# Nanobody substitutions at the β-sheet of ribosome hibernation promoting factor

The nanobody covers the exposed face of a β-sheet, where histidine, threonine, leucine and tyrosine side chains lie alongside a lysine and a glutamate. This surface belongs to the target, ribosome hibernation promoting factor from Gammaproteobacteria. All structures and binding effects described here are computed predictions, not experimental results.

Target sequence: MQITITDDGIKVTDALKQYILDKFKRLERITHKTTTIHITLSLENLDQVAKALVHTHGTEFYASAENESLYPAIDTLIDRIEQQINKHKQKIKEKRHDRSEKYGPEESKEL

Starting nanobody: EVQLVESGGGLVQPGGSLRLSCTTSTSLSSIYSVGWYRQAPGKQRELVASIFSDGITNYADSMKGRFTISRDNARNTVFLEMNNLTTEDTAVYYCNAKLFRRGEGPSSYWGQGTQVTVSS

In silico complex, binder last:
């Protein structure tokens, strides 16, 4: 699993970098070994904004979170990504049971 | 709303090269990522390569240096250079743009696709 962290207007300390890495490592259990994660941190109108794009085994998930403080924004971000991954896994189970031609490719990607 | 127009697809012999272009209706600086995806008949759509607004690139493992993604911000265009093509690269290639808009959350836009056929 490869994690890239970039910033625009926020100083990424070693402590912040380690926090992000530790939080996102929990995704290893629910993603493919070749997963890539691109995380962007920025300051937008006094809000701390965290964005992520996750590519795993032909599927992708992306989300953002905002907070007055960066650590809560990161916590919310990882929770949203994890929820999307788990929802996608549940949707795949339902499609195998229900035959997937009922749903278009974009519907299977959206969730 | 972002419109994407793909071009550069066509018929090529094995070992050949093609350059795909994706022109966006909005400045590339306002787009979080632009990616190339492909879908062969009977297969799921898969990531080929993506390029982020900060210039960082990501490639699917199966592309292993044969493909190069790049961009020209002045022309709002993202390129995919494809080399050493094989029949397994035959697919419809799609461009995708991902954005984060304030107050609306993430959004994604797809082009119509361009056919790449690798055949003798």

Numbering is sequential along each chain and follows no antibody scheme. At the start, binder Y32 in CDR1 and F52, D54 and I56 in CDR2 gather around target H38, while CDR3 lies over target E60 to S64. Binder framework residues Y37 and L47 meet target E60 and H55, respectively. Each candidate is made from the running best and compared with it.

## 1. I56P

I56P in CDR2 is predicted to be tolerated, with no real gain. Proline rests against target H38 as isoleucine does, and binder Y32 picks up packing against the same histidine. This contact apparently does not require isoleucine. The starting design remains the running best.

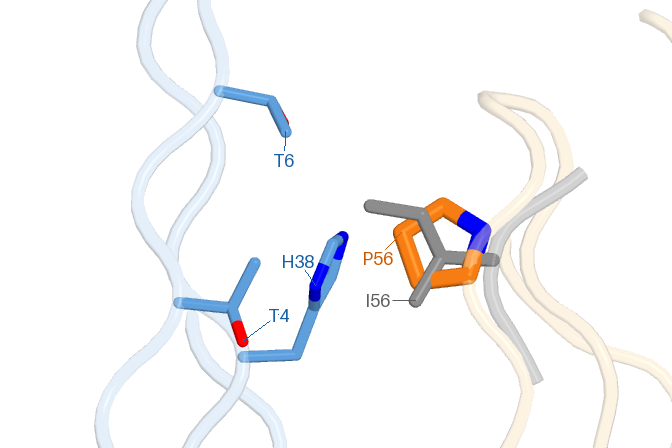
I56P near target T4, T6 and H38, with the old side chain in gray, the new one in orange and target residues in blue. Dashes in these pictures mark polar contacts in a single prediction; the text goes by what most predictions agree on, which may be fewer bonds.

## 2. F100W

The CDR3 substitution F100W is expected to hurt and is not kept. Phenylalanine lies across target K51, Y62, A63 and S64, whereas the tryptophan candidate cannot be placed reliably. The larger indole may fit this patch poorly, though there are no dependable new contacts to confirm that.

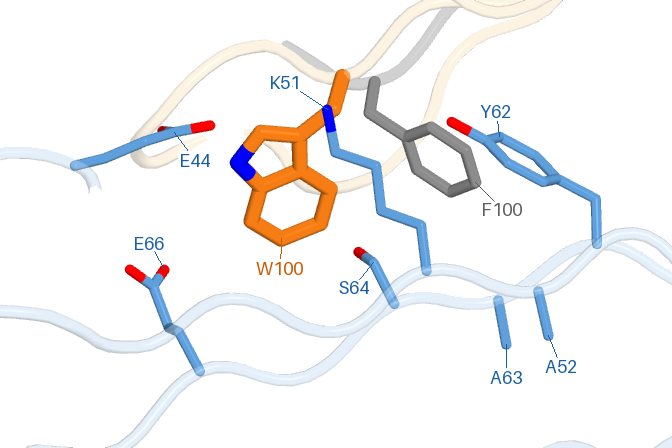
F100W with target E44, K51, A52, Y62, A63, S64 and E66.

## 3. P106G

With P106G in CDR3, the candidate is about level by the score, and the running best stands. Glycine gives up most of proline's contact with target Y62, and the backbones of binder S107 and S108 lose their hydrogen bonds to that residue. The contacts do not explain why these losses cost so little.

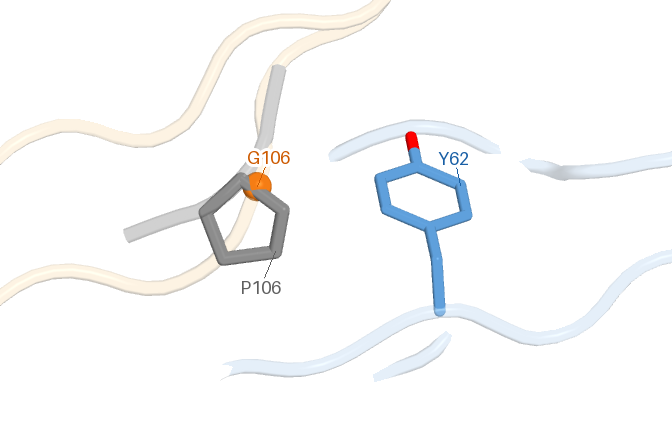
P106G beside target Y62.

## 4. K98N

K98N, at the base of CDR3, is predicted to be severely damaging, so lysine stays. Its long side chain lies against target L53, E60 and Y62 and forms a salt bridge with E60. Asparagine is short and neutral, and the candidate has no trustworthy binding arrangement. Losing both reach and charge is the likely cause.

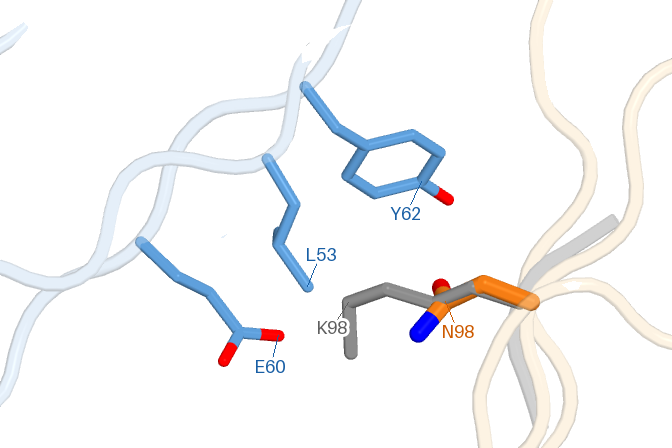
K98N, laid onto the earlier design's pose, with target L53, E60 and Y62.

## 5. Y32Q and F52S

Pairing Y32Q in CDR1 with F52S in CDR2 underperforms badly in silico, and both are dropped. Binder Y32 hydrogen-bonds to target T40 and the H38 backbone and leans on K51, while binder F52 covers target H38 and L53. With smaller polar residues in place of both rings, the nanobody's placement is uncertain. Lost aromatic packing is a plausible reason, but the two effects cannot be separated.

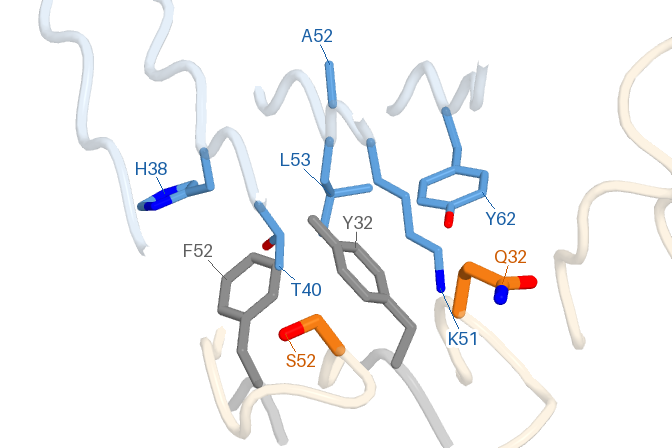
Y32Q and F52S with target H38, T40, K51, A52, L53 and Y62.

## 6. S107W

S107W in CDR3 is inferior by the score and is set aside. Serine hydrogen-bonds to target Y62 through its backbone, which tryptophan could in principle also do, yet no reliable complex emerges. The bulky ring may disturb how the loop lies against the sheet.

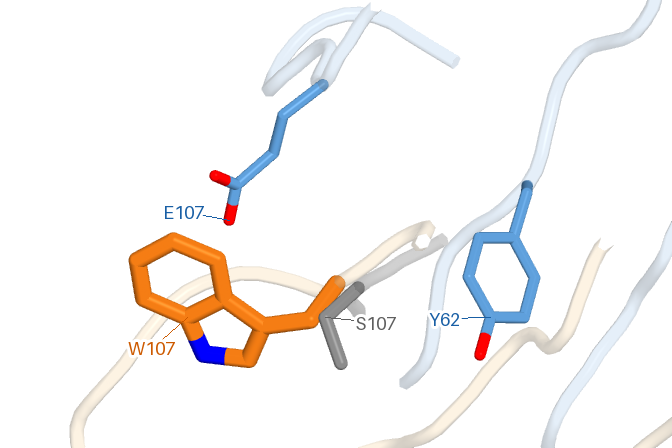
S107W with target Y62 and E107.

## 7. Y32F

Y32F in CDR1 is predicted to be advantageous and enters the running best. Removing the hydroxyl costs the hydrogen bonds to target T40 and the H38 backbone, and binder S108 also loses its backbone bond to target Y62. In exchange, the ring's packing extends from target K51 to H38, A52 and L53 as well. This spot seems to reward a closely seated nonpolar ring more than a hydrogen-bonding one.

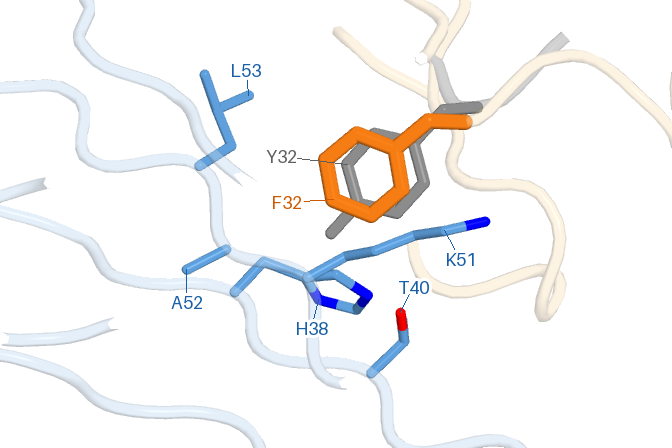
Y32F with target H38, T40, K51, A52 and L53.

## 8. P106W and S108M

Together, the CDR3 substitutions P106W and S108M are predicted to be very harmful, and neither is kept. Tryptophan reaches beyond proline's contact with target Y62 to A63 and S64, hydrogen-bonding to S64. Methionine, like the serine before it, only grazes target Y62.

The nanobody also shifts. Binder I56 reaches target T4 and binder R102 meets target E44, but binder F32 leaves target H38 and binder F100 comes off target Y62 and A63. The added contacts apparently fail to make up for the disturbed central packing.

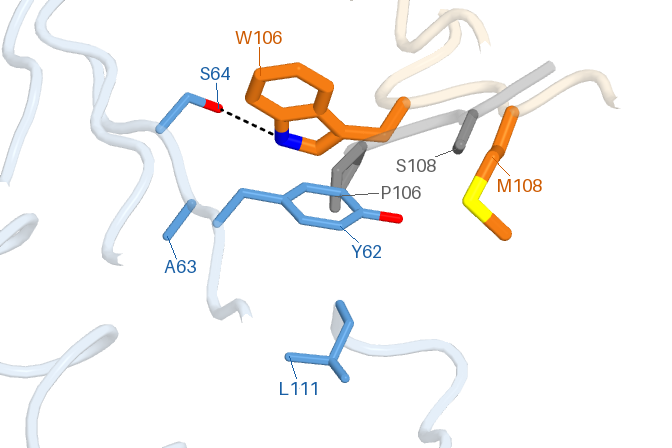
P106W and S108M with target Y62, A63, S64 and L111.

## 9. F52S and F100Y

The candidate with F52S in CDR2 and F100Y in CDR3 is far inferior by the score and is discarded. Serine removes the ring covering target H38 and L53, while tyrosine adds a hydroxyl to the ring over target K51 and Y62 to S64. No dependable placement results. F52S also appears in candidate 5, which casts suspicion on it without isolating its effect.

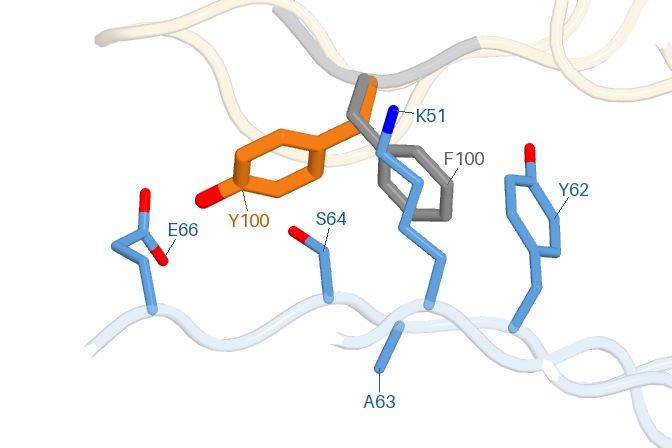
F100Y, laid onto the earlier design's pose, with target K51, Y62, A63, S64 and E66.

## 10. F32S and F100W

F32S in CDR1 combined with F100W in CDR3 is expected to hurt greatly, so both phenylalanines stay. The two rings normally share target K51, with binder F32 also covering target H38, A52 and L53. How this candidate would dock is unclear. F100W is already unfavorable alone, and removing the neighboring ring probably adds to the damage.

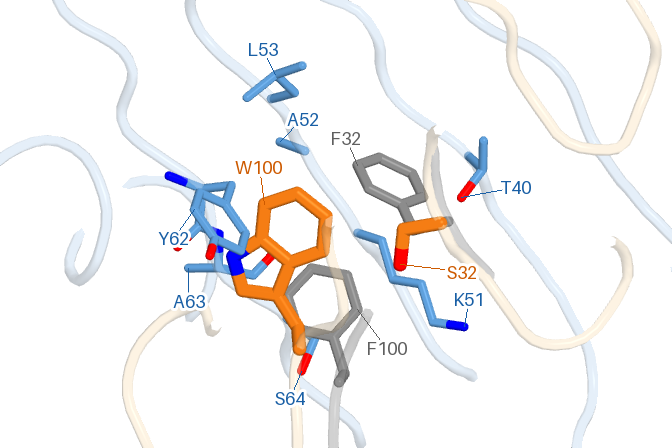
F100W and F32S, laid onto the earlier design's pose, with target T40, K51 to L53 and Y62 to S64.

## 11. P106A

P106A in CDR3 is predicted to be harmless but brings no advantage, so the running best keeps proline. Alanine preserves the packing against target Y62. Together with candidate 3, this suggests that the proline ring is dispensable in the loop as it stands.

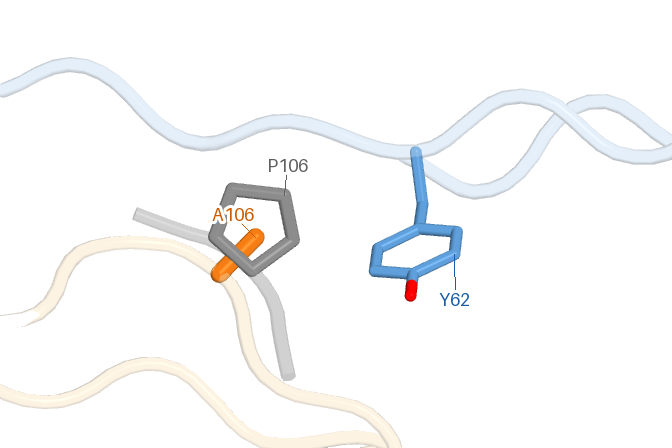
P106A beside target Y62.

## 12. E104G

With E104G in CDR3, the candidate outperforms the running best in silico and replaces it. Glutamate has no lasting contact with the target, whereas glycine forms a backbone-to-backbone hydrogen bond with target S64. The backbone of binder G103 also bonds to R80 on a target helix. Elsewhere, binder K98 gains packing against target E60, and binder F32 loses contact with target H38.

Glycine can adopt backbone angles that other residues disfavor, which probably lets the loop settle against the strand.

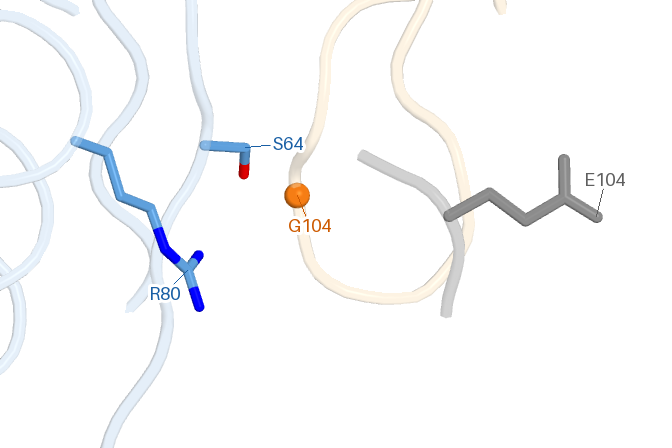
E104G, with the old binder laid onto the new pose, near target S64 and R80.

## 13. F100L and S107Y

F100L and S107Y, both in CDR3, are predicted to be damaging as a pair and are not adopted. Leucine still touches target K51, Y62, A63 and S64, and tyrosine retains the backbone bond to target Y62. Binder R102 gains a salt bridge with target D47 and contact with target E66, but binder G103 and G104 lose their bonds to target R80 and S64. Those backbone bonds may be worth more than the new charge pair, although either substitution could be responsible.

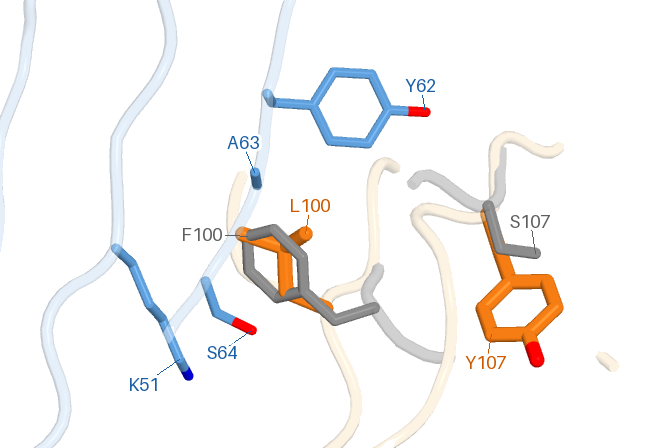
F100L and S107Y with target K51, Y62, A63 and S64.

## 14. I56V and P106G

Combining I56V in CDR2 with P106G in CDR3 underperforms in silico, leaving the running best unchanged. Isoleucine by now touches target T6 and H38, and the shorter valine keeps only H38. Glycine scarcely reaches target Y62, and binder S107 loses its bond there. Binder K98 loses packing against target E60, although binder F32 regains target H38. Since P106G alone is neutral in candidate 3, the cost may come from valine, from the pairing, or from another glycine in an already flexible loop.

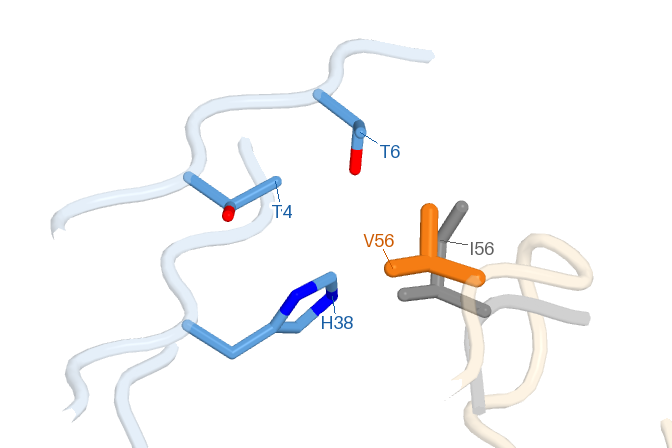
I56V with target T4, T6 and H38.

## 15. F32Y

The CDR1 reversion F32Y is predicted to be strongly harmful and is not retained. Tyrosine hydrogen-bonds to the backbone of target H38 and still covers K51, A52 and L53, but lacks the contact that phenylalanine now makes with target Y62. Binder G103 and G104 also lose their bonds to target R80 and S64. The ring's seating therefore seems linked to that of CDR3.

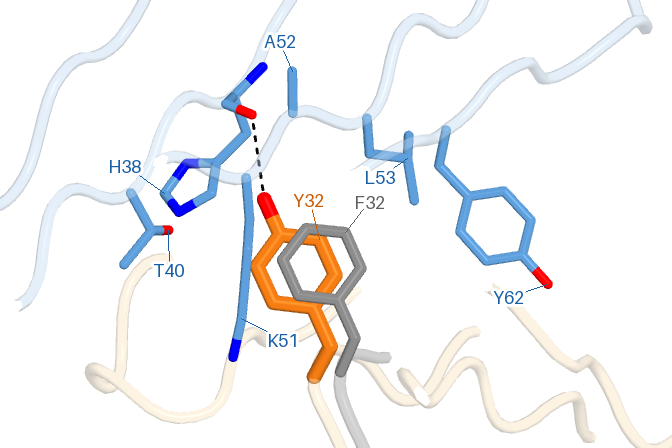
F32Y with target H38, T40, K51, A52, L53 and Y62.

## 16. S33V and S107I

S33V in CDR1 together with S107I in CDR3 is expected to help, and both pass into the running best. Binder S33 has no steady partner on the target, and valine just brushes target L53. Isoleucine keeps serine's backbone bond to target Y62. These small contact changes do not explain the gain. Both new residues are β-branched and may favor an extended backbone, but neither can be credited alone.

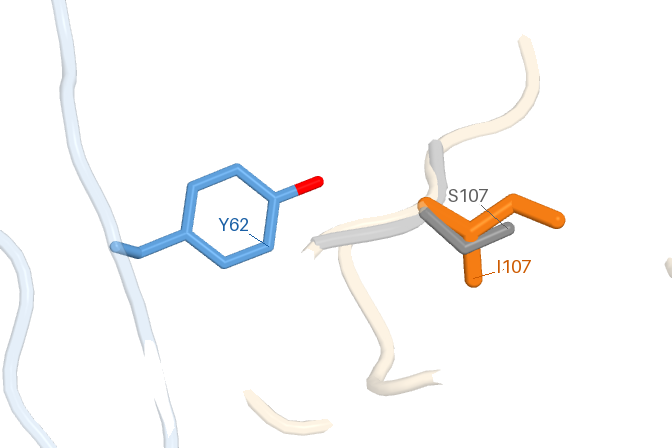
S107I beside target Y62.

## 17. G104S

By the score, G104S in CDR3 is inferior, so glycine stays. Serine loses the backbone bond to target S64 and finds no stable contact in its place. Binder G103 lets go of target R80, and binder F32 of target Y62. With neither serine nor glutamate making the S64 bond, the likely requirement is glycine's flexibility or lack of a side chain, beyond simply removing a charge.

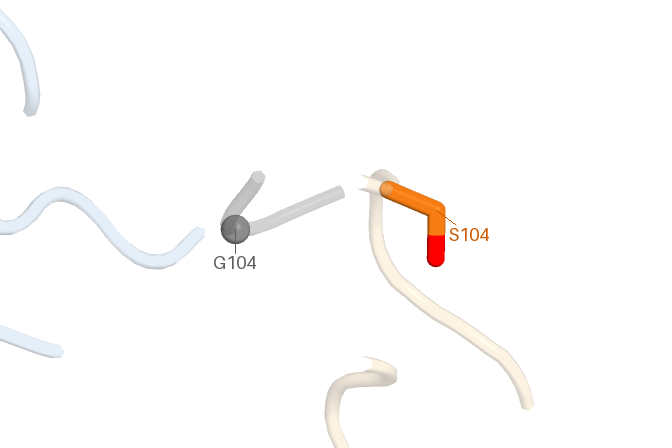
G104S, with the old binder laid onto the new pose and no target residue near enough to be drawn.

## 18. F32Y and G104S

The pair F32Y in CDR1 and G104S in CDR3 underperforms by a wide margin in silico and is not carried forward. Tyrosine keeps the packing against target K51, A52, L53 and Y62 and adds a hydrogen bond to the L53 backbone. Serine only skims target S64, E66 and R80, and the loop's bonds to S64 and R80 are gone. Binder S108 gains a backbone bond to target Y62, while binder D54 loses packing against target T6. Each substitution is also unfavorable alone, and the new hydrogen bonds apparently do not compensate.

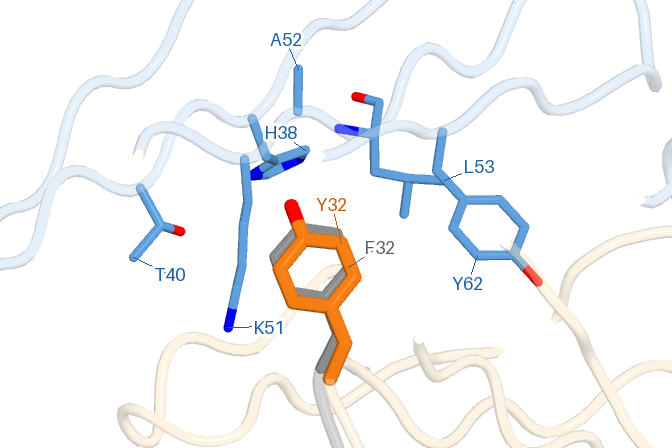
F32Y among target H38, T40, K51, A52, L53 and Y62.

## What the target favors in a binder

The overall best is candidate 16, which carries Y32F, S33V, E104G and S107I. It is far superior to the start by the score, and its interface is predicted with confidence.

Final nanobody: EVQLVESGGGLVQPGGSLRLSCTTSTSLSSIFVVGWYRQAPGKQRELVASIFSDGITNYADSMKGRFTISRDNARNTVFLEMNNLTTEDTAVYYCNAKLFRRGGGPISYWGQGTQVTVSS

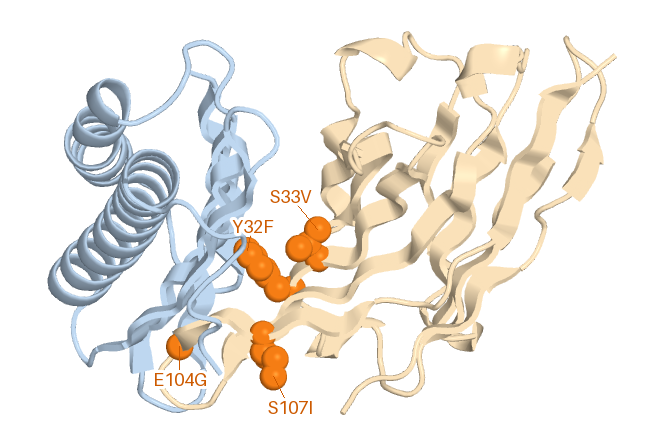
The whole final complex, with the target in pale blue, the binder in pale orange and side chains that differ from the start as orange spheres.

The predictions favor nonpolar rings across the sheet. The clearest case is phenylalanine at binder position 32, over target K51, A52, L53 and Y62. Binder F100 covers target K51 and Y62 to S64, and binder F52 covers target H38 and L53, though support for F52 comes only from paired substitutions. Binder position 98 favors lysine, whose long, positive side chain pairs with target E60.

In CDR3, the predictions favor backbone contact: glycine at 104 bonding to target S64, binder G103 to target R80, and binder residue 107 to target Y62. Valine at binder position 33 and isoleucine at 107 are favored as a pair. Binder positions 56 and 106 tolerate the single substitutions tried in earlier designs, though not the later I56V and P106G combination.

The predictions argue against tyrosine at binder position 32, asparagine at 98, serine or glutamate at 104, and replacing the central rings with small polar residues. Tryptophan is disfavored at 100 and 107, and at 106 when paired with S108M. New contacts are not expected to help when they come at the expense of the central packing or the CDR3 backbone bonds.